# Design review of a minibinder against a DUF7768 protein

The target is a DUF7768 domain-containing protein from Clostridia.

Target sequence: MSKKIAYIIHPFRDDKENNEKNMKFIAGVAVRSGTVPIATALYFPHFLNEEDEAERLEGIDCGLTLMECCDEVWLFGFNISEGMKMELDCAKELKLPVRLYDMHMNRINLRTLKADKRVTPEYRDAIHRLKLVR

Starting binder: MKGVNVPISLSLEKTVRELVEELGVSEEDAREIVREAKELASDYPRVKRAAYVHDEGILRAYLFVDDAPEKSFDIPAKN

Folding the sequences together gives this model.
């Protein structure tokens, strides 16, 4: 039986050091659960310059191509960056299941999501019409 | 990071042994986190597996549904 592949959407640029640490931890937990994590922000910045906007966008675009091979998407946190919005829009186009998480890998309760104080207008717009996993 | 992944149904004693042997944590800490994991899992009947990790003095548990994390918590590792 082949392993499930999960595309990881996680904040990066606003706090690179802490976000990198958290993404590595999340990826490690995914592997131990039997899931293949795709965390492109842990990969492309090693050979694409994050400070060059064209190179940054190329890295995102490469990641969207990889998303076509994924079975589902895991979205972390409530602060949606421009890059994260691009990834979520791609997930929407591909009709991939999306799991919503806080920054600590706890599932967001879809039943209470509308009243959740952490939800911003940007977050609500970004997840609008996604195929959300309960 | 070192981790132990086992069915949530594995007995307390067997799970504790795995944590002590693989993670090098004290028997007391292992019993604490495994008991809390099993108690938490009773509220989430779809949880079938748990992973336990030890990272920089913190012992953490992750409860899984369909090979994906559902809930997590941690405790400080005591000497």
């Amino acid at each position: 039986m082949s392993k499930k592949i999960a595309y990881i959407i996680h904040p990066f640029r606003d706090d690179k050091e802490n976000n990198e640490k958290n993404m590595k931890f999340i990826a490690g937990v995914a592997v131990r659960s039997g899931t293949v994590p795709i965390a492109t922000a842990l990969y492309f910045p090693h050979f694409l310059n994050e400070e060059d906007e064209a190179e940054r966008l190329e890295g995102i675009d490469c990641g969207l191509t990889l998303m076509e091979c994924c079975d589902e998407v895991w979205l972390f946190g409530f602060n949606i960056s421009e890059g994260m919005k691009m990834e979520l829009d791609c997930a929407k186009e591909l009709k991939l299941p999306v799991r919503l998480y806080d920054m600590h890998m706890n599932r967001i309760n879809l039943r209470t999501l509308k009243a959740d104080k952490r939800v911003t207008p940007e977050y609500r717009d970004a997840i609008h019409r996604l195929k959300l996993v309960r | 990071m070192k981790g132990v992944n086992v069915p949530i149904s594995l007995s307390l004693e067997k799970t504790v042994r795995e944590l002590v042997e693989e993670l090098g944590v004290s028997e007391e800490d292992a019993r604490e986190i495994v008991r809390e994991a099993k108690e938490l899992a009773s509220d989430y009947p779809r949880v079938k597996r748990a992973a336990y990790v030890h990272d920089e003095g913190i012992l953490r548990a992750y409860l899984f549904v369909d090979d994906a994390p559902e809930k997590s918590f941690d405790i400080p590792a005591k000497n």

All structures here are models, and the binding effects are predicted from them rather than measured.

1. Under Y62→F, the predicted affinity of the binder moves upward. Either ring, on the binder's third strand, rests against target F25, V29 and M105, and binder F64 now also reaches target R32. This nonpolar patch probably prefers a ring without a hydroxyl to bury. The variant becomes the current lead.

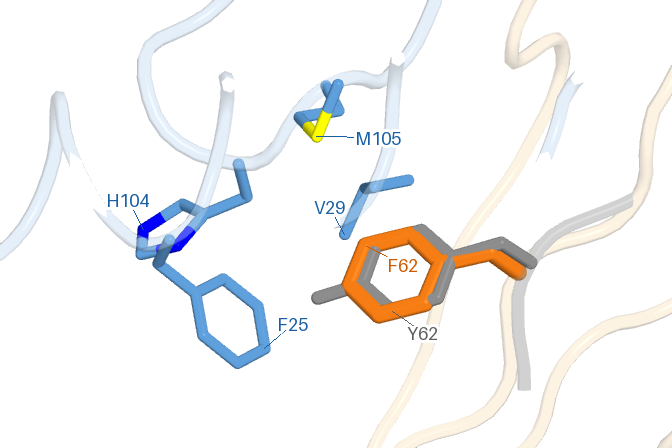
Y62→F beside target F25, V29, H104 and M105, with the old side chain gray, the new one orange and target residues blue. Only one of the repeated predictions is pictured each time, with dashes for its possible hydrogen bonds; the discussion ignores those that don't recur across predictions.

2. The computed verdict on F62→K is greatly reduced binding. The ring that covers target F25, V29 and M105 is gone, and the binder cannot be placed reliably. A charged amine is likely a poor match for such a greasy surface. F62 stays.

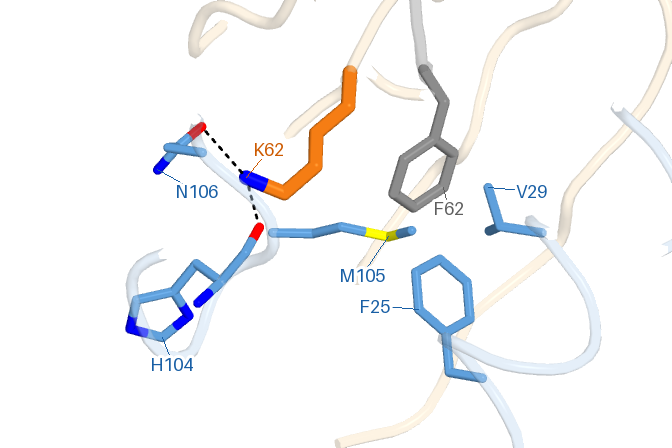
F62→K with target F25, V29, H104, M105 and N106.

3. I'd call R35→E a predicted winner for binding the target. Neither residue, on the binder's second helix, keeps contact with the target, but binder R49 gains hydrogen bonds to the backbone of target R32 and S33. The benefit seems indirect, perhaps electrostatic. E35 joins the current lead.

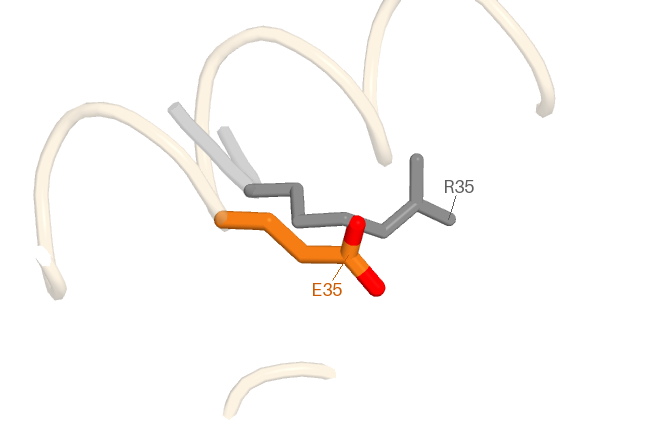
R35→E, with no target residue near enough to draw.

4. Under G3→E, modelled affinity falls sharply. Glycine on the first strand only grazes target R32, whereas glutamate packs against it and forms a salt bridge. However, binder M1 loses its packing with target G28 and V29 and its backbone hydrogen bond to R32. That loss apparently outweighs the new charge pair, and G3 is kept.

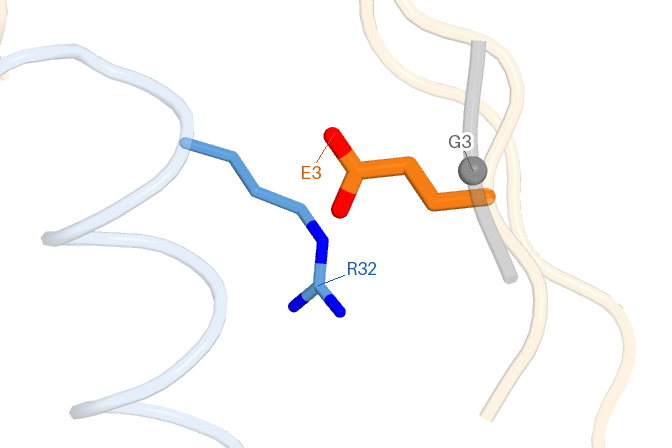
G3→E beside target R32.

5. The verdict on G3→K with P69→D is much weaker predicted binding. In the current lead, G3 lies by target R32, while P69 on the fourth strand nestles against target W74 and M105 and hydrogen-bonds through its backbone to Y101. The variant has no dependable placement. Repulsion from R32 or an acid among nonpolar groups could each be responsible, and both mutations are dropped.

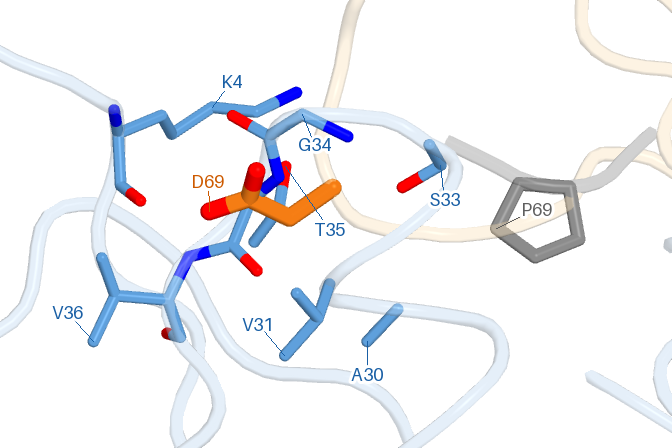
P69→D, laid onto the earlier design's pose, with target K4, A30, V31, S33, G34, T35 and V36.

6. I'd call N5→L with K71→E a heavy loser for predicted binding. Binder N5, on the first strand, hydrogen-bonds to the backbone of target R32, and K71, on the fourth, brushes target M105 and N106. A leucine side chain cannot make that bond, but the modelled complex is uncertain and the two effects cannot be separated. Neither is retained.

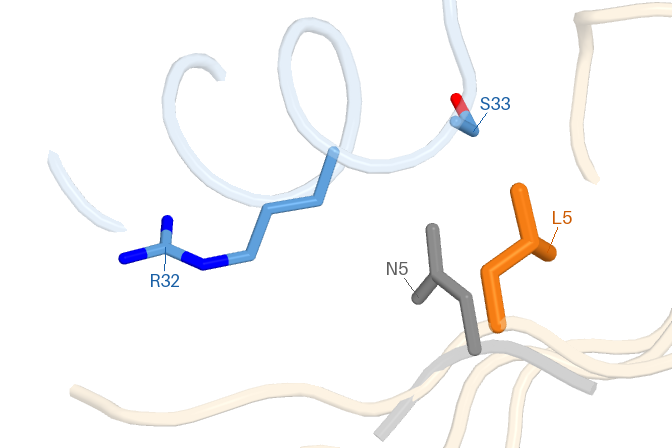
N5→L near target R32 and S33.

7. Under R60→Y with F64→L, expected affinity climbs steeply. Both sit on the third strand. Tyrosine takes over arginine's packing against target F25, plausibly as a better partner for that ring. Leucine keeps only target S33, where phenylalanine also meets V29 and R32. Binder N5 gains a hydrogen bond to the S33 backbone, while binder R49 loses its bonds to R32 and S33, and binder M1 leaves V29. The credit belongs to the pair, and both enter the current lead.

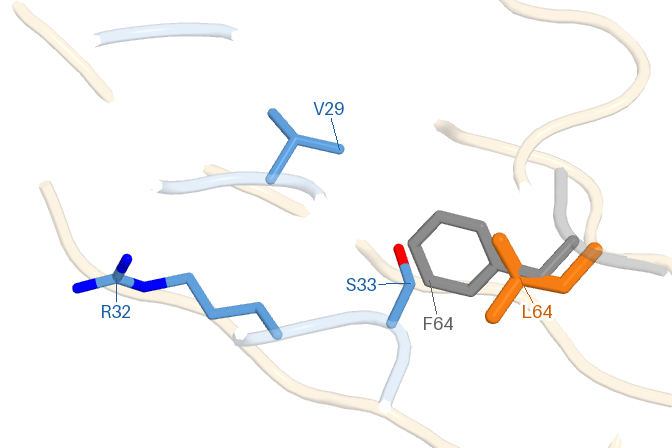
F64→L with target V29, R32 and S33.

8. The modelled verdict on F62→H is a large loss of binding. Histidine abandons target F25 and V29, packing instead against M105 and N106 and hydrogen-bonding to the backbone of H104 and M105. The binder shifts, and its M1 moves from target F25, G28 and R32 to N22 and M105. A polar ring seems unable to hold the nonpolar patch, so F62 remains.

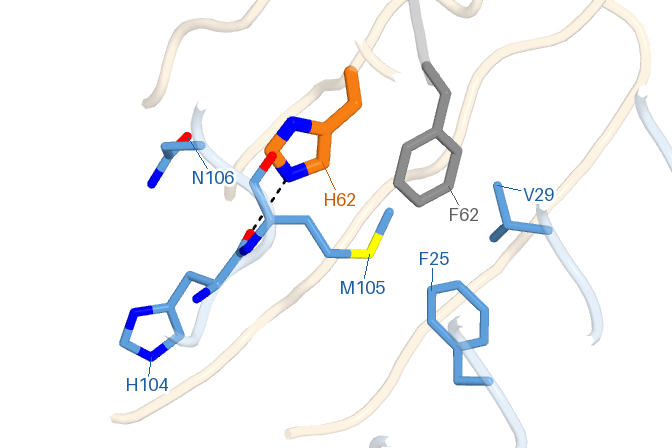
F62→H among target F25, V29, H104, M105 and N106.

9. I'd call G3→Y a loser by a wide margin in predicted binding. Unlike glycine, tyrosine lies firmly against target R32 and hydrogen-bonds to both R32 and S33. Yet binder M1 loses its bond to R32, and binder N5 its bond to S33. As in round 4, a side chain here appears to displace more useful contacts. The mutation is set aside.

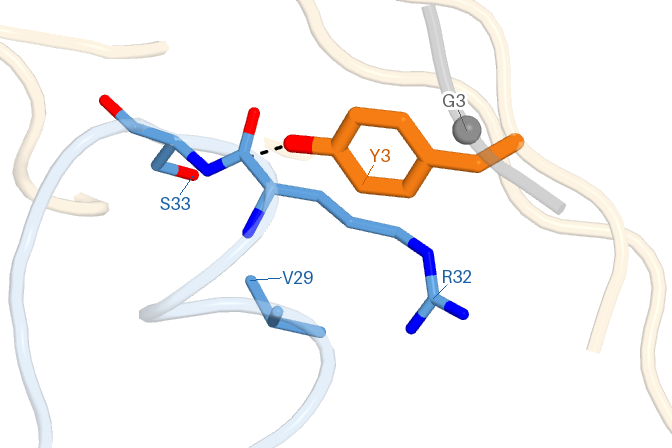
G3→Y with target V29, R32 and S33.

10. Under D66→A, computed affinity drops a long way, and no trustworthy binding arrangement emerges. This binder loop residue hydrogen-bonds to target K4 through its backbone, which alanine also has, so that contact does not explain the result. Aspartate may shape the loop or complement nearby positive charge. D66 is retained.

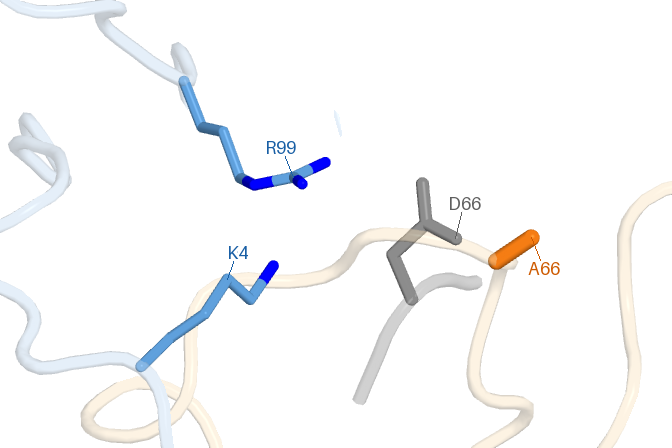
D66→A, laid onto the earlier design's pose, with target K4 and R99.

11. The verdict on G3→V with N5→D is severely reduced binding in the prediction, with the binder's position unresolved. Valine adds bulk beside target R32, and aspartate lacks the amide with which binder N5 can donate hydrogen bonds to the R32 and S33 backbone. Either could do the damage, and the current lead stands.

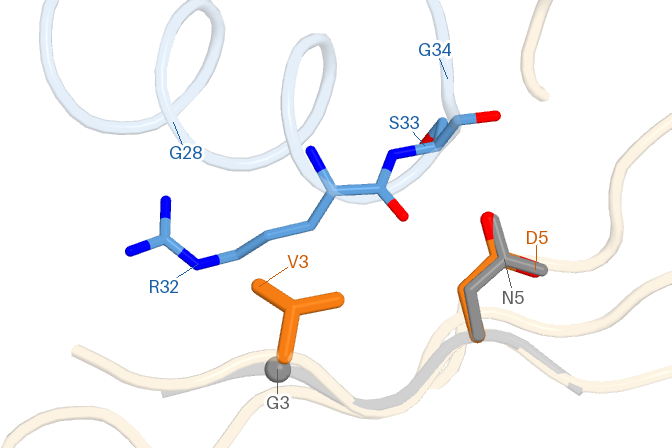
G3→V and N5→D, laid onto the earlier design's pose, with target G28, R32, S33 and G34.

12. I'd call E70→N a major loser for modelled binding. On the fourth strand, E70 holds target R107 by a backbone-to-backbone hydrogen bond, packing and a salt bridge. Asparagine keeps no lasting target contact, and the links from binder N5 to target S33 and binder D67 to target G34 also go. Glutamate's length and charge probably both matter, and it stays.

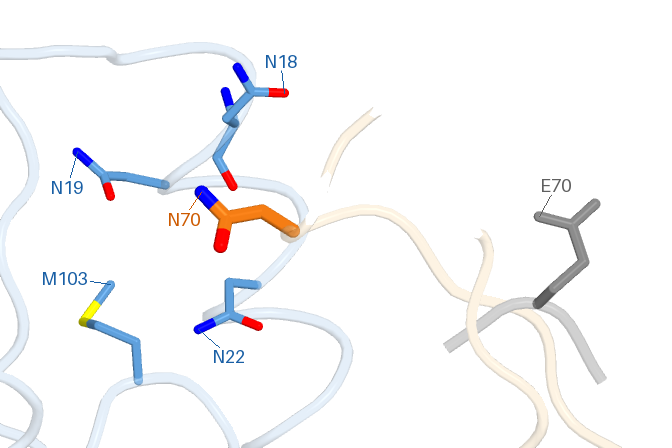
E70→N, with the old binder laid onto the new pose, and target N18, N19, N22 and M103.

13. Under S42→K with D74→S, predicted affinity rises. Neither position, on the second helix and fourth strand respectively, steadily touches the target before or after. Binder D55 now packs against target F25, while binder R46 approaches the like charge of target R107. These contacts do not clearly explain the gain. Both mutations pass into the current lead.

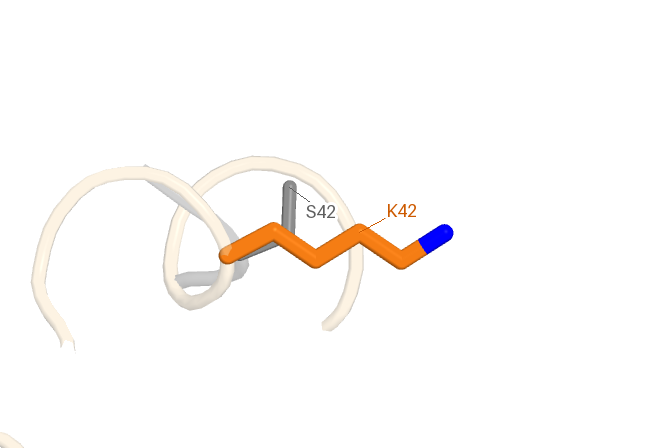
S42→K, with no target residue within drawing range.

14. The computed verdict on M1→E with L64→S is far poorer binding. The binder's terminal methionine spreads over target F25, G28, V29 and R32, whereas glutamate keeps only the backbone hydrogen bond to R32. Serine hardly reaches target S33, where leucine packs. Lost nonpolar packing is the likely cause, though each mutation's share is unknown. Both are discarded.

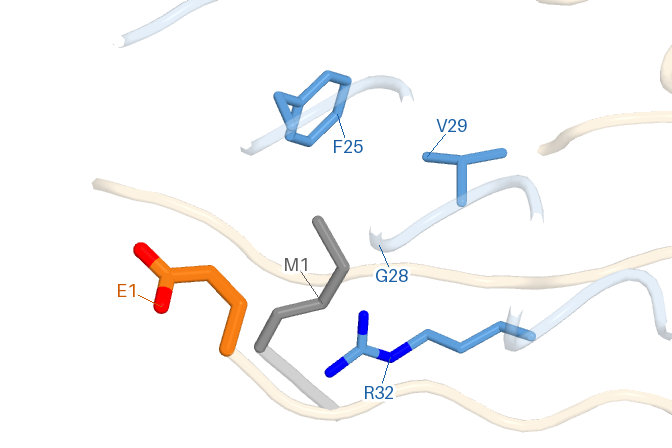
M1→E with target F25, G28, V29 and R32.

15. I'd call S72→H roughly neutral for predicted binding. Both residues, on the fourth strand, hydrogen-bond to target N106 and the H104 backbone. Histidine adds packing against target M105 but loses serine's backbone bond to N106. Binder F62 also leaves M105, binder D55 leaves target F25, and binder E56 loses its salt bridge to target K21. The changes seem to cancel, and S72 is kept.

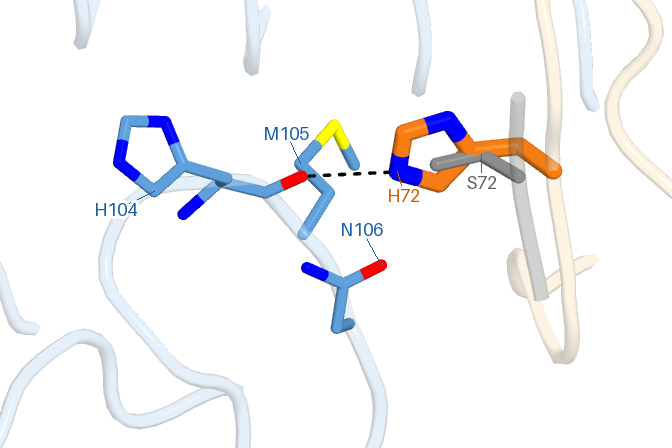
S72→H beside target H104, M105 and N106.

16. Under F62→N with L64→R, expected affinity plunges, and the model finds no convincing fit. A polar amide replaces the ring over target F25, V29 and M105, and a long cation replaces the leucine at target S33. The third strand probably needs its nonpolar face, though this round isolates neither mutation. The current lead is unchanged.

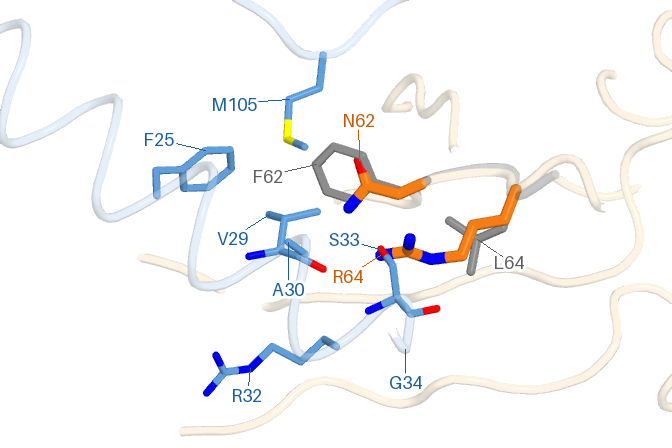
F62→N and L64→R, laid onto the earlier design's pose, with target F25, V29, R32, S33 and M105.

17. The verdict on E70→G is reduced binding in the model. Glycine gives up the salt bridge and backbone pairing with target R107 and merely skims M105, N106 and R107. Binder S72 loses hydrogen bonds to target H104 and N106, although binder P69 gains contact with target S33. The penalty is milder than in round 12, for no evident reason, but again argues for keeping E70.

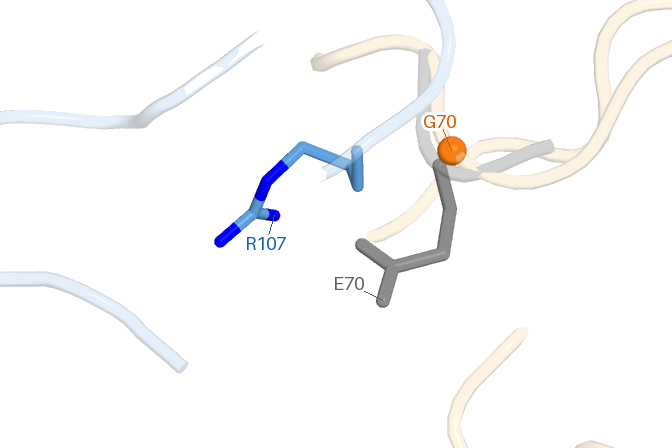
E70→G beside target R107.

18. I'd call A51→E with P69→W a big loser for computed binding. On the second strand, glutamate turns alanine's glancing contacts into packing with target R32 and hydrogen bonds to S33. Tryptophan keeps proline's partners and extends to target I26, V29, A30 and F76. However, binder E70 loses its backbone pairing with target R107, despite gaining a salt bridge to R99, and binder N5 loses its bond to target S33. The added bulk may pry these bonds apart, and neither mutation is adopted.

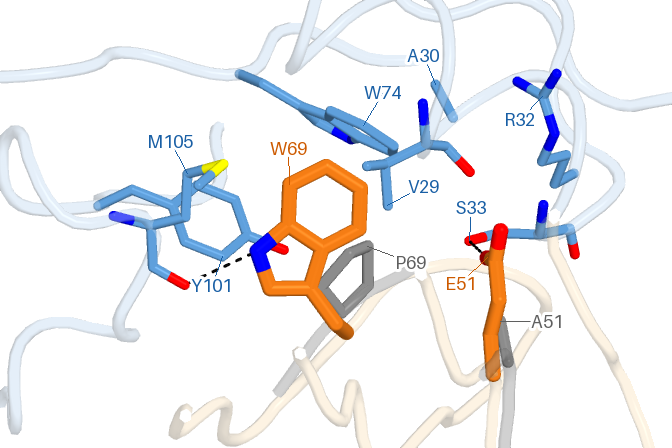
A51→E and P69→W with target V29, A30, R32, S33, W74, Y101 and M105.

The best design overall comes from round 13 and carries R35→E, S42→K, R60→Y, Y62→F, F64→L and D74→S. It is predicted to bind far better than the start, and its interface is modelled with confidence.

Final binder: MKGVNVPISLSLEKTVRELVEELGVSEEDAREIVEEAKELAKDYPRVKRAAYVHDEGILYAFLLVDDAPEKSFSIPAKN

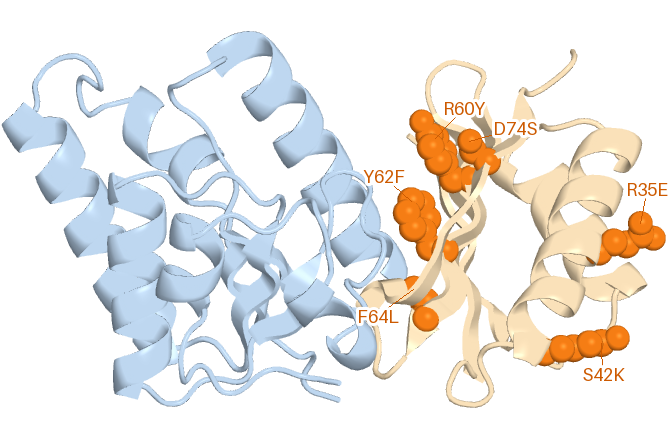
The final complex, with the target pale blue, the binder pale orange and side chains that differ from the start as orange spheres.

The predictions favor nonpolar cover for target F25, V29 and M105, with phenylalanine at binder position 62, supported by M1 and the pair Y60 and L64. Around this patch they favor a glutamate at 70 to pair with target R107, an aspartate at 66 near target K4 and R99, and glycine at 3. Binder N5, which bonds to the backbone of target R32 and S33, and the compact P69 against target W74 and M105 also look worth keeping, although the evidence comes from paired mutations. Position 72 accepts serine or histidine, and mutations away from the interface can help.

The predictions disfavor polar or charged residues at 62, removal of the acids at 66 and 70, and added bulk at 3. Extra contacts tend not to pay when they displace existing hydrogen bonds involving the backbone.